# Reviewing a Minibinder Against a DUF5110 Domain

The target is a DUF5110 domain-containing protein from Sphingomonas sp. Leaf62, and the sequence shown may be one domain of it.

Target sequence: IDDEYMFGSAFLVAPVTQFRATSRSVYLPAGADWYDFATGAYLRGGQAITAAAPLATMPTYVRAGAIVPTGAEVQSTAEQPDGPYVLHVFTGKSGSHTLFEDDGLSEGYRNGQSSQIPLMWNEATKTLTIGARKGSFPGMVAKRAMSVRFHTPGKAVAPDFADNAATAFVYDGREVGVRLTGRPKVH

Starting binder sequence: SIRKMTPEDYKKIIRPMQKIFREDPEKANIRFFKNLAKVMKFDMRKDKEIKKMLDDFLKELDAFQ

The predicted pose of the binder on its target:
């Protein structure tokens, strides 16, 4: 029986299931480090911790090195009907993620019509690589606004996912490098 | 052990989030709930039911503030 879940390749969720429980044990897998998603605390993997049943949260952790896409609240355009993407990078360790796009059809006979964008965070160089797009499908958004937000170890500060339309770059399928303290460069 | 979530697994997270918020909205960690809902919404953007549940929850959180 699994009482801890992974989603988005990077999140570990451990719901409190016992009646009136105010804490639970959570195992943080070895081979990774973790951010407490409510507090921003940076925790080493390979240990069991006692997570306070949250003061109005639930135990949730993000792998260091995770690259977590979200949508932005900026209105869609004809060129981007589903709006821009925000890429949240949780630093501390290197990591990767494949951003998958398709036409939204869930029928099995359309599984081969998709595109993939490889994402790689290199902790040593402090660089996010947004790799070259692989594959295509009819109606694919060829040019997509993206922005990057970095979350770093330091003060235990809850991650800030506030939407901000101030700065985006355009990803057109060619590799882009984004440094922790710099502007994107197309390769 | 840790496994990839199904749509039903997402509901097992979403419903407790809603319950925790609704039982005491003034003590709820609104930022945490909004952040997690946004992550899940993108991950499940192809699932109309889950996306709608998360959109509705985000509206509820926004209206409380």
């Amino acid at each position: 029986i699994d009482d801890e879940y992974m989603f988005g390749s990077a999140f570990l969720v451990a719901p409190v299931t016992q009646f009136r429980a105010t804490s639970r044990s959570v195992y943080l897998p070895a081979g990774a480090d973790w951010y407490d998603f409510a507090t921003g605390a940076y925790l080493r993997g390979g240990q069991a911790i006692t997570a306070a049943a949250p003061l109005a949260t639930m135990p949730t952790y993000v792998r260091a090195g995770a690259i977590v896409p979200t949508g932005a609240e900026v209105q869609s355009t004809a060129e981007q009907p589903d709006g821009p993407y925000v890429l949240h990078v949780f630093t501390g360790k290197s990591g990767s993620h494949t951003l998958f796009e398709d036409d939204g059809l869930s029928e099995g006979y359309r599984n081969g019509q998709s595109s993939q964008i490889p994402l790689m965070w290199n902790e040593a160089t402090k660089t996010l690589t947004i790799g070259a797009r692989k594959g295509s499908f009819p109606g694919m958004v060829a040019k997509r606004a993206m922005s990057v937000r970095f979350h770093t170890p330091g003060k235990a500060v809850a991650p800030d996912f506030a939407d901000n339309a101030a700065t985006a770059f355009v990803y057109d399928g060619r590799e882009v490098g984004v440094r922790l303290t710099g502007r994107p460069k197309v390769h | 052990s840790i496994r990839k979530m199904t749509p039903e697994d997402y509901k097992k997270i979403i419903r407790p989030m809603q319950k925790i918020f609704r039982e005491d909205p003034e003590k709820a960690n609104i930022r945490f709930f909004k952040n997690l809902a946004k992550v899940m919404k993108f991950d499940m953007r192809k699932d109309k039911e889950i996306k709608k549940m998360l959109d509705d929850f985000l509206k509820e959180l926004d209206a409380f503030q």

Every structure and every binding outcome described here is a computer prediction, not a laboratory measurement.

## Helix 2 along the hydrophobic strands

Step 1 makes four substitutions in the starting binder, which serves as the first parent sequence: I20E/R31T/F32Y/F42I. On helix 1, I20 packs against target A56. The other three sit on helix 2. R31 lightly touches target A158 and P159, F32 lies against F37, A38, T57, M58 and T60, and F42 fills a pocket formed by P69, T70, Y85 and L99.

According to the prediction, the I20E/R31T/F32Y/F42I variant binds the target far worse than the parent sequence, which stays in place. The variant is not placed reliably on the target, so its new contacts cannot be read. One plausible factor is the charge that I20E brings to a nonpolar contact, though the four changes cannot be separated.

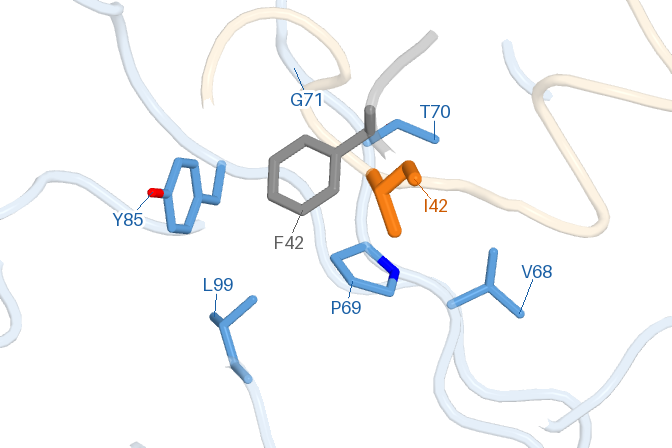
Binder substitution F42I, with the variant laid onto the earlier pose: old side chain gray, new one orange, and target residues V68, P69, T70, G71, Y85 and L99 blue. Dashes in these pictures mark polar contacts in a single prediction; a bond that most other predictions lack is treated as absent in the text.

Step 2 is a single substitution, R31W, at the helix 2 position that grazes target A158 and P159.

For the R31W variant, the modelled interface binds worse than the parent's, and the parent sequence is kept. W31 makes only light contact with target P159, D160 and F161, while the neighboring binder residue N35 loses its side-chain hydrogen bond to the backbone of P159. The large indole probably disturbs that polar contact without earning much packing in return.

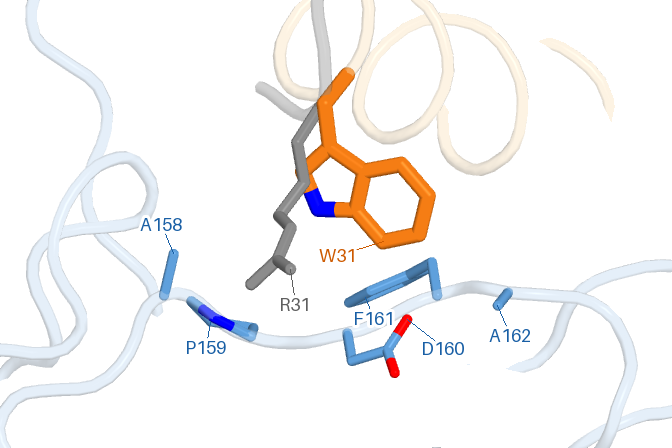
Binder substitution R31W beside target residues A158, P159, D160, F161 and A162.

Step 3 is M40H. M40 lies on helix 2 and packs against target F7.

Should M40H be adopted, the target is expected to be held more weakly, so the parent sequence stands. H40 has no lasting contact with the target, and binder residues L36 and V39 also lose their packing on F7. Histidine is more polar than methionine, which likely makes it a poorer partner for this aromatic ring.

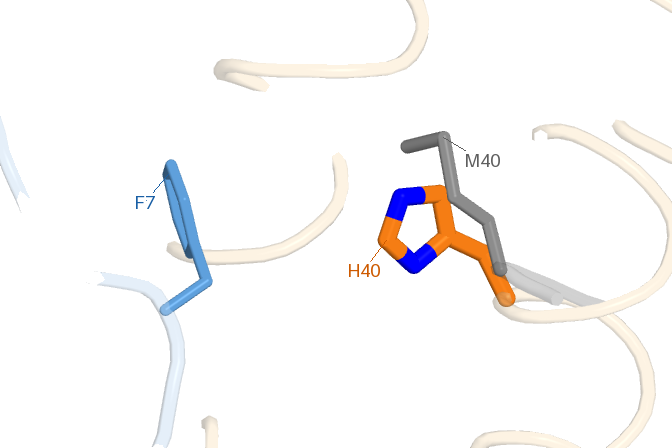
Binder substitution M40H beside target residue F7.

Step 4 combines M5L/F32M/V39I/F42H. M5, in the loop before helix 1, packs on target Y5, M6 and F7 and shares a backbone hydrogen bond with M6. V39, on helix 2, packs on F7, F11, V68 and F161. F32 and F42 make the contacts given in step 1.

According to the prediction, the M5L/F32M/V39I/F42H variant binds the target far worse than the parent sequence, which is retained. L5 keeps only F7, M32 keeps F37 and A38, I39 loses F7, and H42 is left with Y85 alone. Binder residues N29 and F33 also lose contacts, with T57 and A56 respectively. A polar imidazole in the mostly nonpolar pocket around F42 may contribute, but the changes came together.

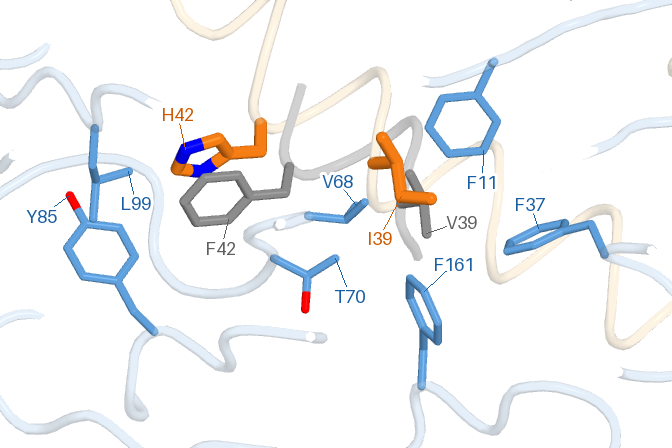
Binder substitutions V39I and F42H beside target residues F11, F37, V68, T70, Y85, L99 and F161.

Step 5 combines M5L/Y10F/F32Q/D56E. Y10, on helix 1, packs against target F7. D56, on helix 3, has no lasting target contact. M5 and F32 are as described above.

For the M5L/Y10F/F32Q/D56E variant, the interface is predicted to bind worse than the parent's, and nothing is carried forward. L5 keeps Y5, F7 and the backbone hydrogen bond with M6, F10 still packs on F7, and E56 remains without a partner. Q32 retains only F37, and nearby L36 loses both F7 and F37. Glutamine's polarity is a likely handicap on this nonpolar surface, although no single change is isolated.

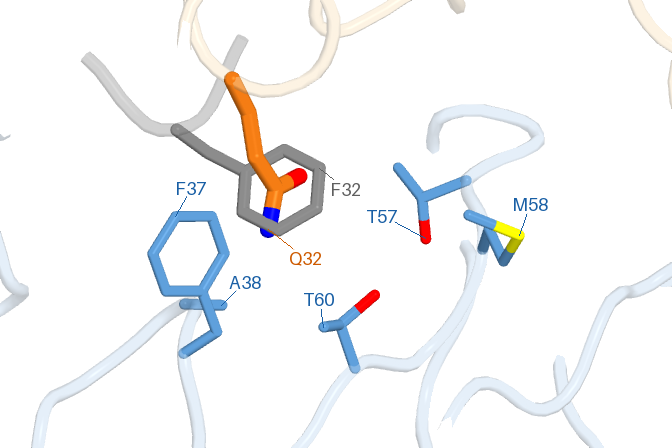
Binder substitution F32Q beside target residues F37, A38, T57, M58 and T60.

Step 6 combines K27E/R31W/N35E/F42H. K27, in the loop between helices 1 and 2, brushes target A56. N35, on helix 2, packs on F37 and F161, and its side chain hydrogen-bonds to the backbone of P159. R31 and F42 occupy the sites already described.

Should K27E/R31W/N35E/F42H be adopted, the target is expected to be held far more weakly. The parent sequence remains. The prediction gives no dependable placement for this variant, so its contacts cannot be interpreted. The negative charge added by N35E, close to target D160, may be unfavorable, but it is only one of four changes.

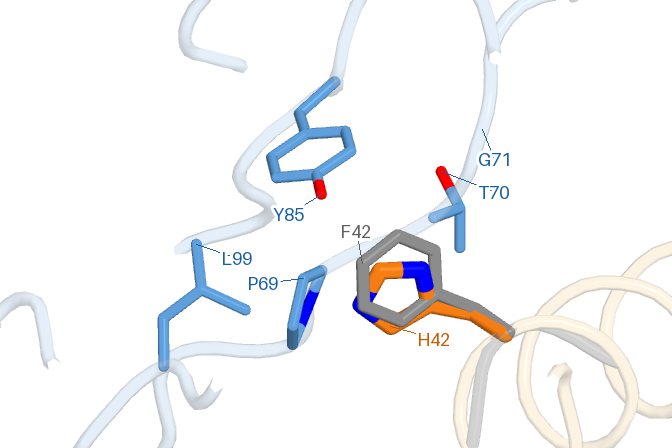
Binder substitution F42H, with the variant laid onto the earlier pose, beside target residues P69, T70, G71, Y85 and L99.

## The N-terminal strand and the start of helix 1

Step 7 is R3A. R3 lies on the binder's first strand, where it packs on target Y5 and shares a backbone hydrogen bond with M6.

According to the prediction, the R3A variant binds the target about as well as the parent sequence, which is kept. A3 only lightly touches target E4 and M6, while binder I20 gains packing on M58. The long, charged arginine side chain therefore seems to contribute little here.

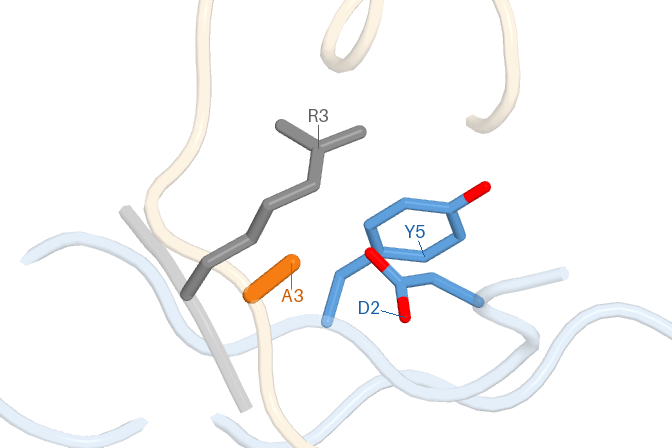
Binder substitution R3A beside target residues D2 and Y5.

Step 8 combines I13P/A28V/D43N/R45Q. I13, on helix 1, packs on target V13 and M58. A28, in the loop after that helix, lightly touches A56. D43, on helix 2, lies near F7 and G8, and the side chain of R45, in the following loop, hydrogen-bonds to the backbone of F100.

For the I13P/A28V/D43N/R45Q variant, the interface is predicted to bind far worse than the parent's, so the parent sequence stays. P13 loses V13, V28 only grazes L55, N43 only grazes F7, and Q45 has no lasting contact. Binder I2 gains E4 and Y5, and R31 gains a salt bridge with D160, but N29, F32 and F33 lose contacts with T57, M58 and A56 respectively. Proline inside a helix probably disturbs its shape, though the other three changes may matter too.

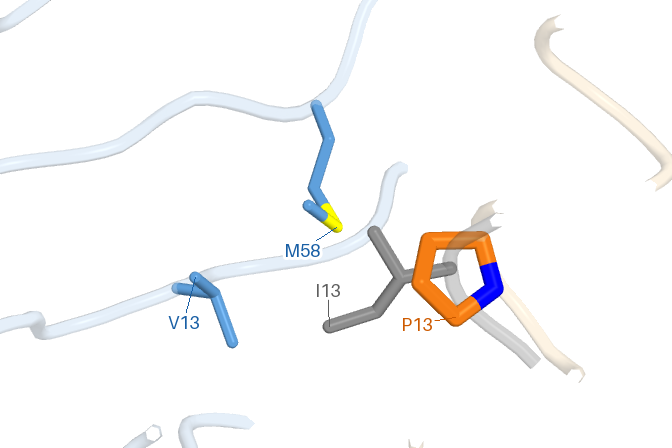
Binder substitution I13P beside target residues V13 and M58.

## The aromatic pair on helix 2

Step 9 combines K4L/R31V/F32L/F33V. K4, on the first strand, grazes target M6. F33 packs on A56 beside the broader contact made by F32, and R31 lightly touches A158 and P159.

Should K4L/R31V/F32L/F33V be adopted, the target is expected to be held far more weakly, and the parent sequence is unchanged. L4 lightly touches M6 and G8, L32 keeps only F37 and A38, and neither V31 nor V33 has a lasting contact. Binder N29 also loses its backbone hydrogen bond with A56, and I2 loses M6. The smaller side chains replacing both phenylalanines probably leave surface uncovered.

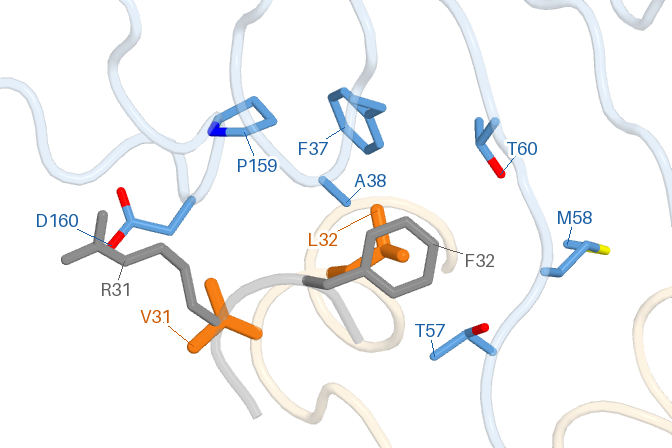
Binder substitutions R31V and F32L beside target residues F37, A38, T57, M58, T60, P159 and D160.

## Position 16 on helix 1

Step 10 is P16N. P16 sits on helix 1 and lightly touches target M58.

According to the prediction, the P16N variant binds the target better than the parent sequence. P16N is carried forward and becomes part of the new parent. N16 itself makes only light contact with target P15 and M58. Elsewhere, binder I2 gains E4, R3 gains a backbone hydrogen bond with E4, and L36 gains T60, while I20 loses A56. Removing a proline may let the helix settle more easily, but the direct contacts alone do not explain the gain.

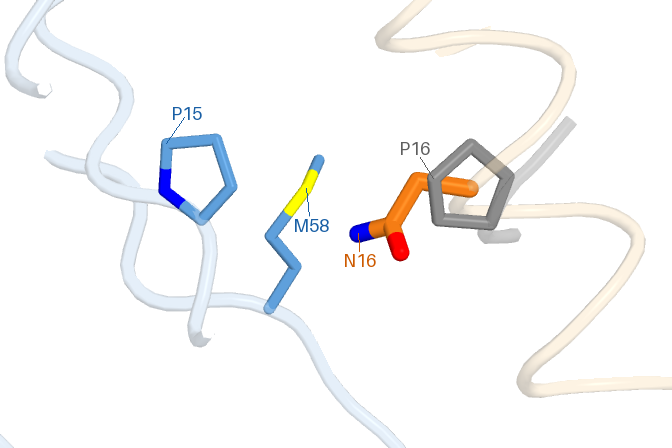
Binder substitution P16N beside target residues P15 and M58.

## Helix 2 and the loop that follows it

Step 11 combines R31H/V39Y/R45V/K46Y. In the new parent, R31 lightly touches target D160. V39 packs on F7, F11, V68 and F161, the side chain of R45 hydrogen-bonds to the backbone of F100, and K46 forms a salt bridge with D102.

For the R31H/V39Y/R45V/K46Y variant, the modelled interface binds far worse than the parent's, and the substitutions are dropped. H31 gains a side-chain hydrogen bond to the backbone of P159, and Y39 gains one to the backbone of F7 but loses F161. V45 has no lasting contact, and Y46 only grazes F100, D102 and Y109. Losing the positive charge that faced D102 is a likely cost, though not an isolated one.

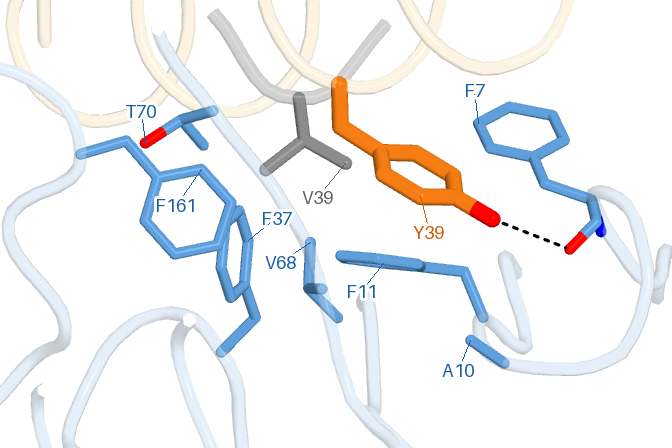
Binder substitution V39Y beside target residues F7, A10, F11, F37, V68, T70 and F161.

Step 12 combines I13L/F32I/M40W/F42V. I13 now packs on target P15 and M58. M40 rests on F7, F32 spans F37 to T60, and F42 fills the pocket of P69, T70, Y85 and L99.

Should I13L/F32I/M40W/F42V be adopted, the target is expected to be held more weakly. The parent sequence stays. L13 and W40 keep the contacts of the residues they replace, but I32 holds only F37 and A38, and V42 shifts to A72 and E73. Binder N29 loses its packing on A56 and T57. Valine is probably too small to fill the pocket that F42 occupied, although the effect is shared among four changes.

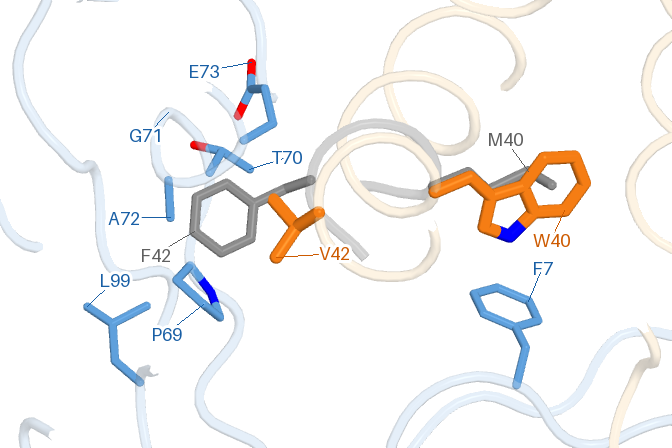
Binder substitutions M40W and F42V beside target residues F7, P69, T70, G71, A72, E73 and L99.

Step 13 combines F33M/V39M/M40W/K51Y. K51, on helix 3, grazes target E73. F33 packs on A56, V39 on F7, F11, V68 and F161, and M40 on F7.

According to the prediction, the F33M/V39M/M40W/K51Y variant binds the target far worse than the parent sequence, which is kept. M33 still meets A56, and W40 still meets F7. M39 loses F7 but adds F37, H88 and F90, and Y51 packs on S76. Binder R3 loses its backbone hydrogen bond with E4. With so many contacts kept or gained, the contacts do not account for the size of the drop.

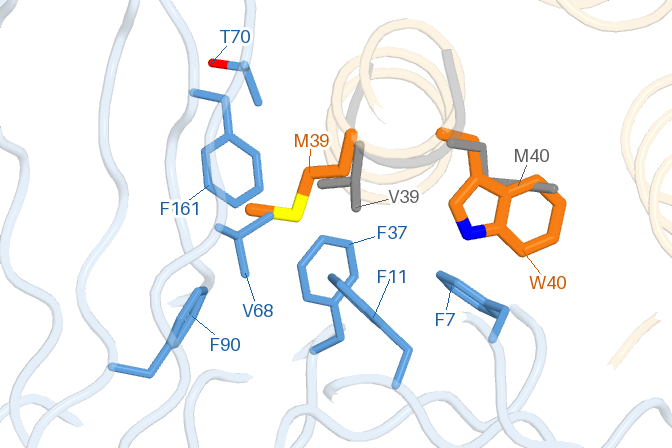
Binder substitutions V39M and M40W beside target residues F7, F11, F37, V68, T70, F90 and F161.

## From the first strand to the loop at D102

Step 14 combines K4N/Y10F/N16Q/K46H. K4 grazes target M6, Y10 packs on F7, N16 lightly touches P15 and M58, and K46 forms the salt bridge with D102.

For the K4N/Y10F/N16Q/K46H variant, the interface is predicted to bind better than the parent's. All four substitutions are carried forward. N4 and F10 keep the earlier contacts. The side chain of Q16 hydrogen-bonds to the backbone of target V16 and packs on M58, while H46 hydrogen-bonds to D102 and packs on Y109. Binder S1 also gains a backbone hydrogen bond with E4. H46 may suit its site because it is both polar and aromatic, but the gain belongs to the set.

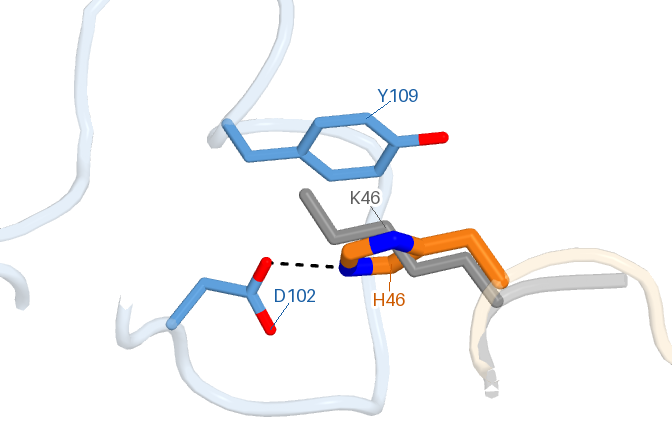
Binder substitution K46H beside target residues D102 and Y109.

## Helix 2 and its two ends

Step 15 combines N4F/R31F/F32N/F42Y. In the current parent, N4 and R31 make only light contact, with target M6 and with A158 and P159 respectively. F32 and F42 still hold their broad nonpolar contacts.

Should N4F/R31F/F32N/F42Y be adopted, the target is expected to be held more weakly, so the parent sequence remains. F4 packs on M6 and F31 on D160. N32 keeps T57 and gains a side-chain hydrogen bond to the backbone of M58, but loses F37, A38 and T60. Y42 gains hydrogen bonds to H97 and to the backbone of F100, yet loses T70 and Y85. The new polar contacts probably do not repay the lost nonpolar packing.

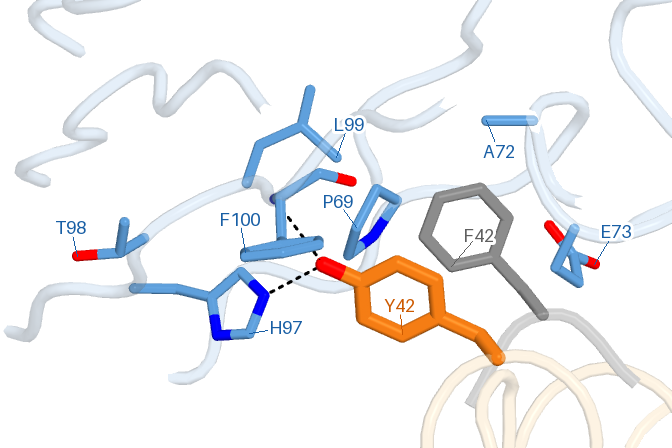
Binder substitution F42Y beside target residues P69, A72, E73, H97, T98, L99 and F100.

Step 16 is N35Q. N35 packs on target F37 and F161, and its side chain hydrogen-bonds to the backbone of P159.

According to the prediction, the N35Q variant binds the target about as well as the parent sequence, and it is not carried forward. Q35 keeps those contacts and adds packing on D160 and a hydrogen bond to the backbone of F161. Both residues end in an amide, which likely explains why they are interchangeable here.

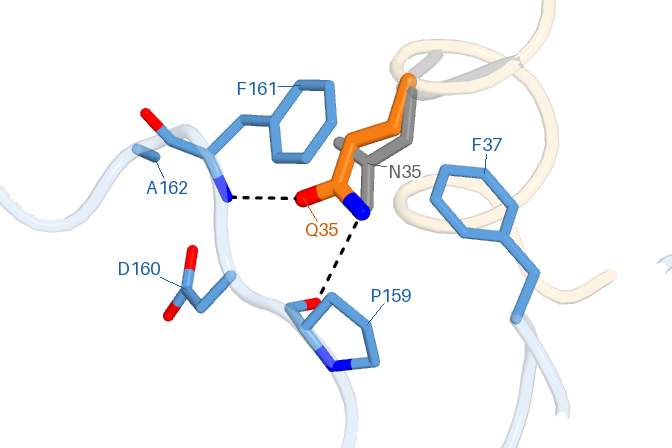
Binder substitution N35Q beside target residues F37, P159, D160, F161 and A162.

Step 17 combines S1F/A28F/N29M/L36I. S1 shares a backbone hydrogen bond with target E4. A28 grazes A56, and N29, in the same loop, packs on A56 and T57 and shares a backbone hydrogen bond with A56. L36, on helix 2, packs on F7, F11 and F37.

For the S1F/A28F/N29M/L36I variant, the modelled interface binds far worse than the parent's, and the parent sequence is retained. F1 only grazes D3 and E4, F28 only grazes L55, M29 moves to P54, and I36 exchanges F7 for M58. The backbone hydrogen bonds at positions 1 and 29 are both gone. Losing those polar links probably hurts, though the share owed to each change is unknown.

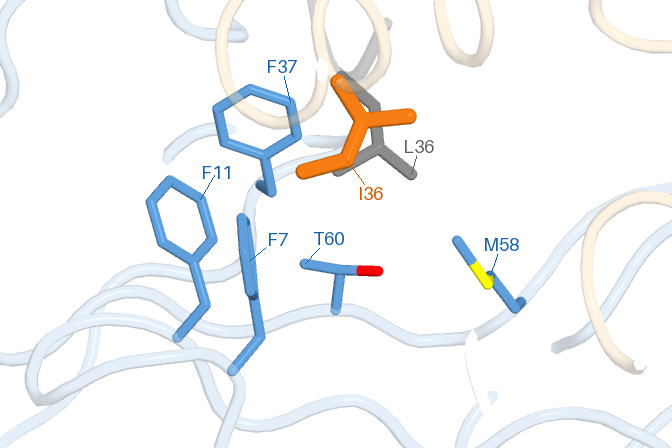
Binder substitution L36I beside target residues F7, F11, F37, M58 and T60.

## The resulting binder and what this target wants

The best predicted binder is the parent sequence from step 14. It differs from the starting binder by K4N/Y10F/P16Q/K46H and is predicted to bind far better.

Final binder sequence: SIRNMTPEDFKKIIRQMQKIFREDPEKANIRFFKNLAKVMKFDMRHDKEIKKMLDDFLKELDAFQ

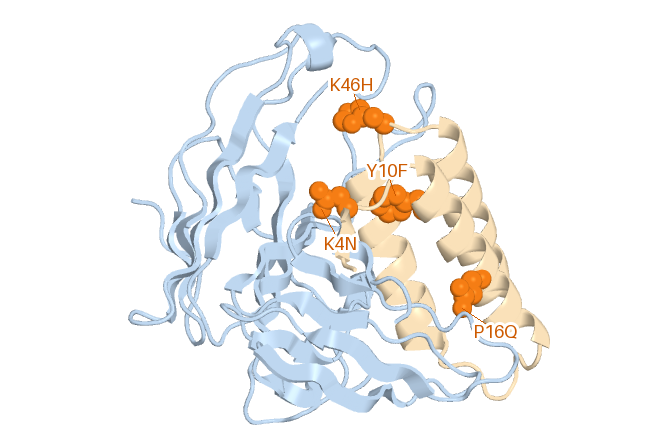
The whole final complex, with the target pale blue, the binder pale orange, and the side chains that differ from the starting binder shown as orange spheres.

The predictions favor a nonpolar helix 2 lying across the target's strands. F32 covers F37, A38, T57, M58 and T60, while F42 fills the pocket of P69, T70, Y85 and L99. Every replacement tried at these two positions, whether smaller or more polar, appears in a variant predicted to be weaker. Because those changes always came in groups, keeping both phenylalanines is a sound default, not a proven rule. L36, V39 and M40 add packing around F7 and F11. At position 40 the evidence is more direct, since histidine alone is predicted to weaken binding.

The edges of the interface want polar side chains. Position 35 favors an amide, with asparagine and glutamine predicted to be equivalent. R45 reaches the backbone of F100, and position 46 should keep a polar partner for D102, a role both lysine and histidine can fill. Position 31 tolerates little bulk, as tryptophan alone is predicted to be harmful.

On helix 1, position 16 favors asparagine or glutamine over proline, and I13 is best left nonpolar and free of proline. Position 10 can be tyrosine or phenylalanine, since both pack on F7. At the first strand, R3 appears replaceable, but the backbone hydrogen bonds with E4 and M6 are worth preserving, as is the one between N29 and A56.

The changes to avoid are polar or undersized side chains in the F32 and F42 sites, added negative charge near D160, and the loss of polar contact at D102. Several of these cautions rest on grouped substitutions, so testing them one at a time would show which truly matter.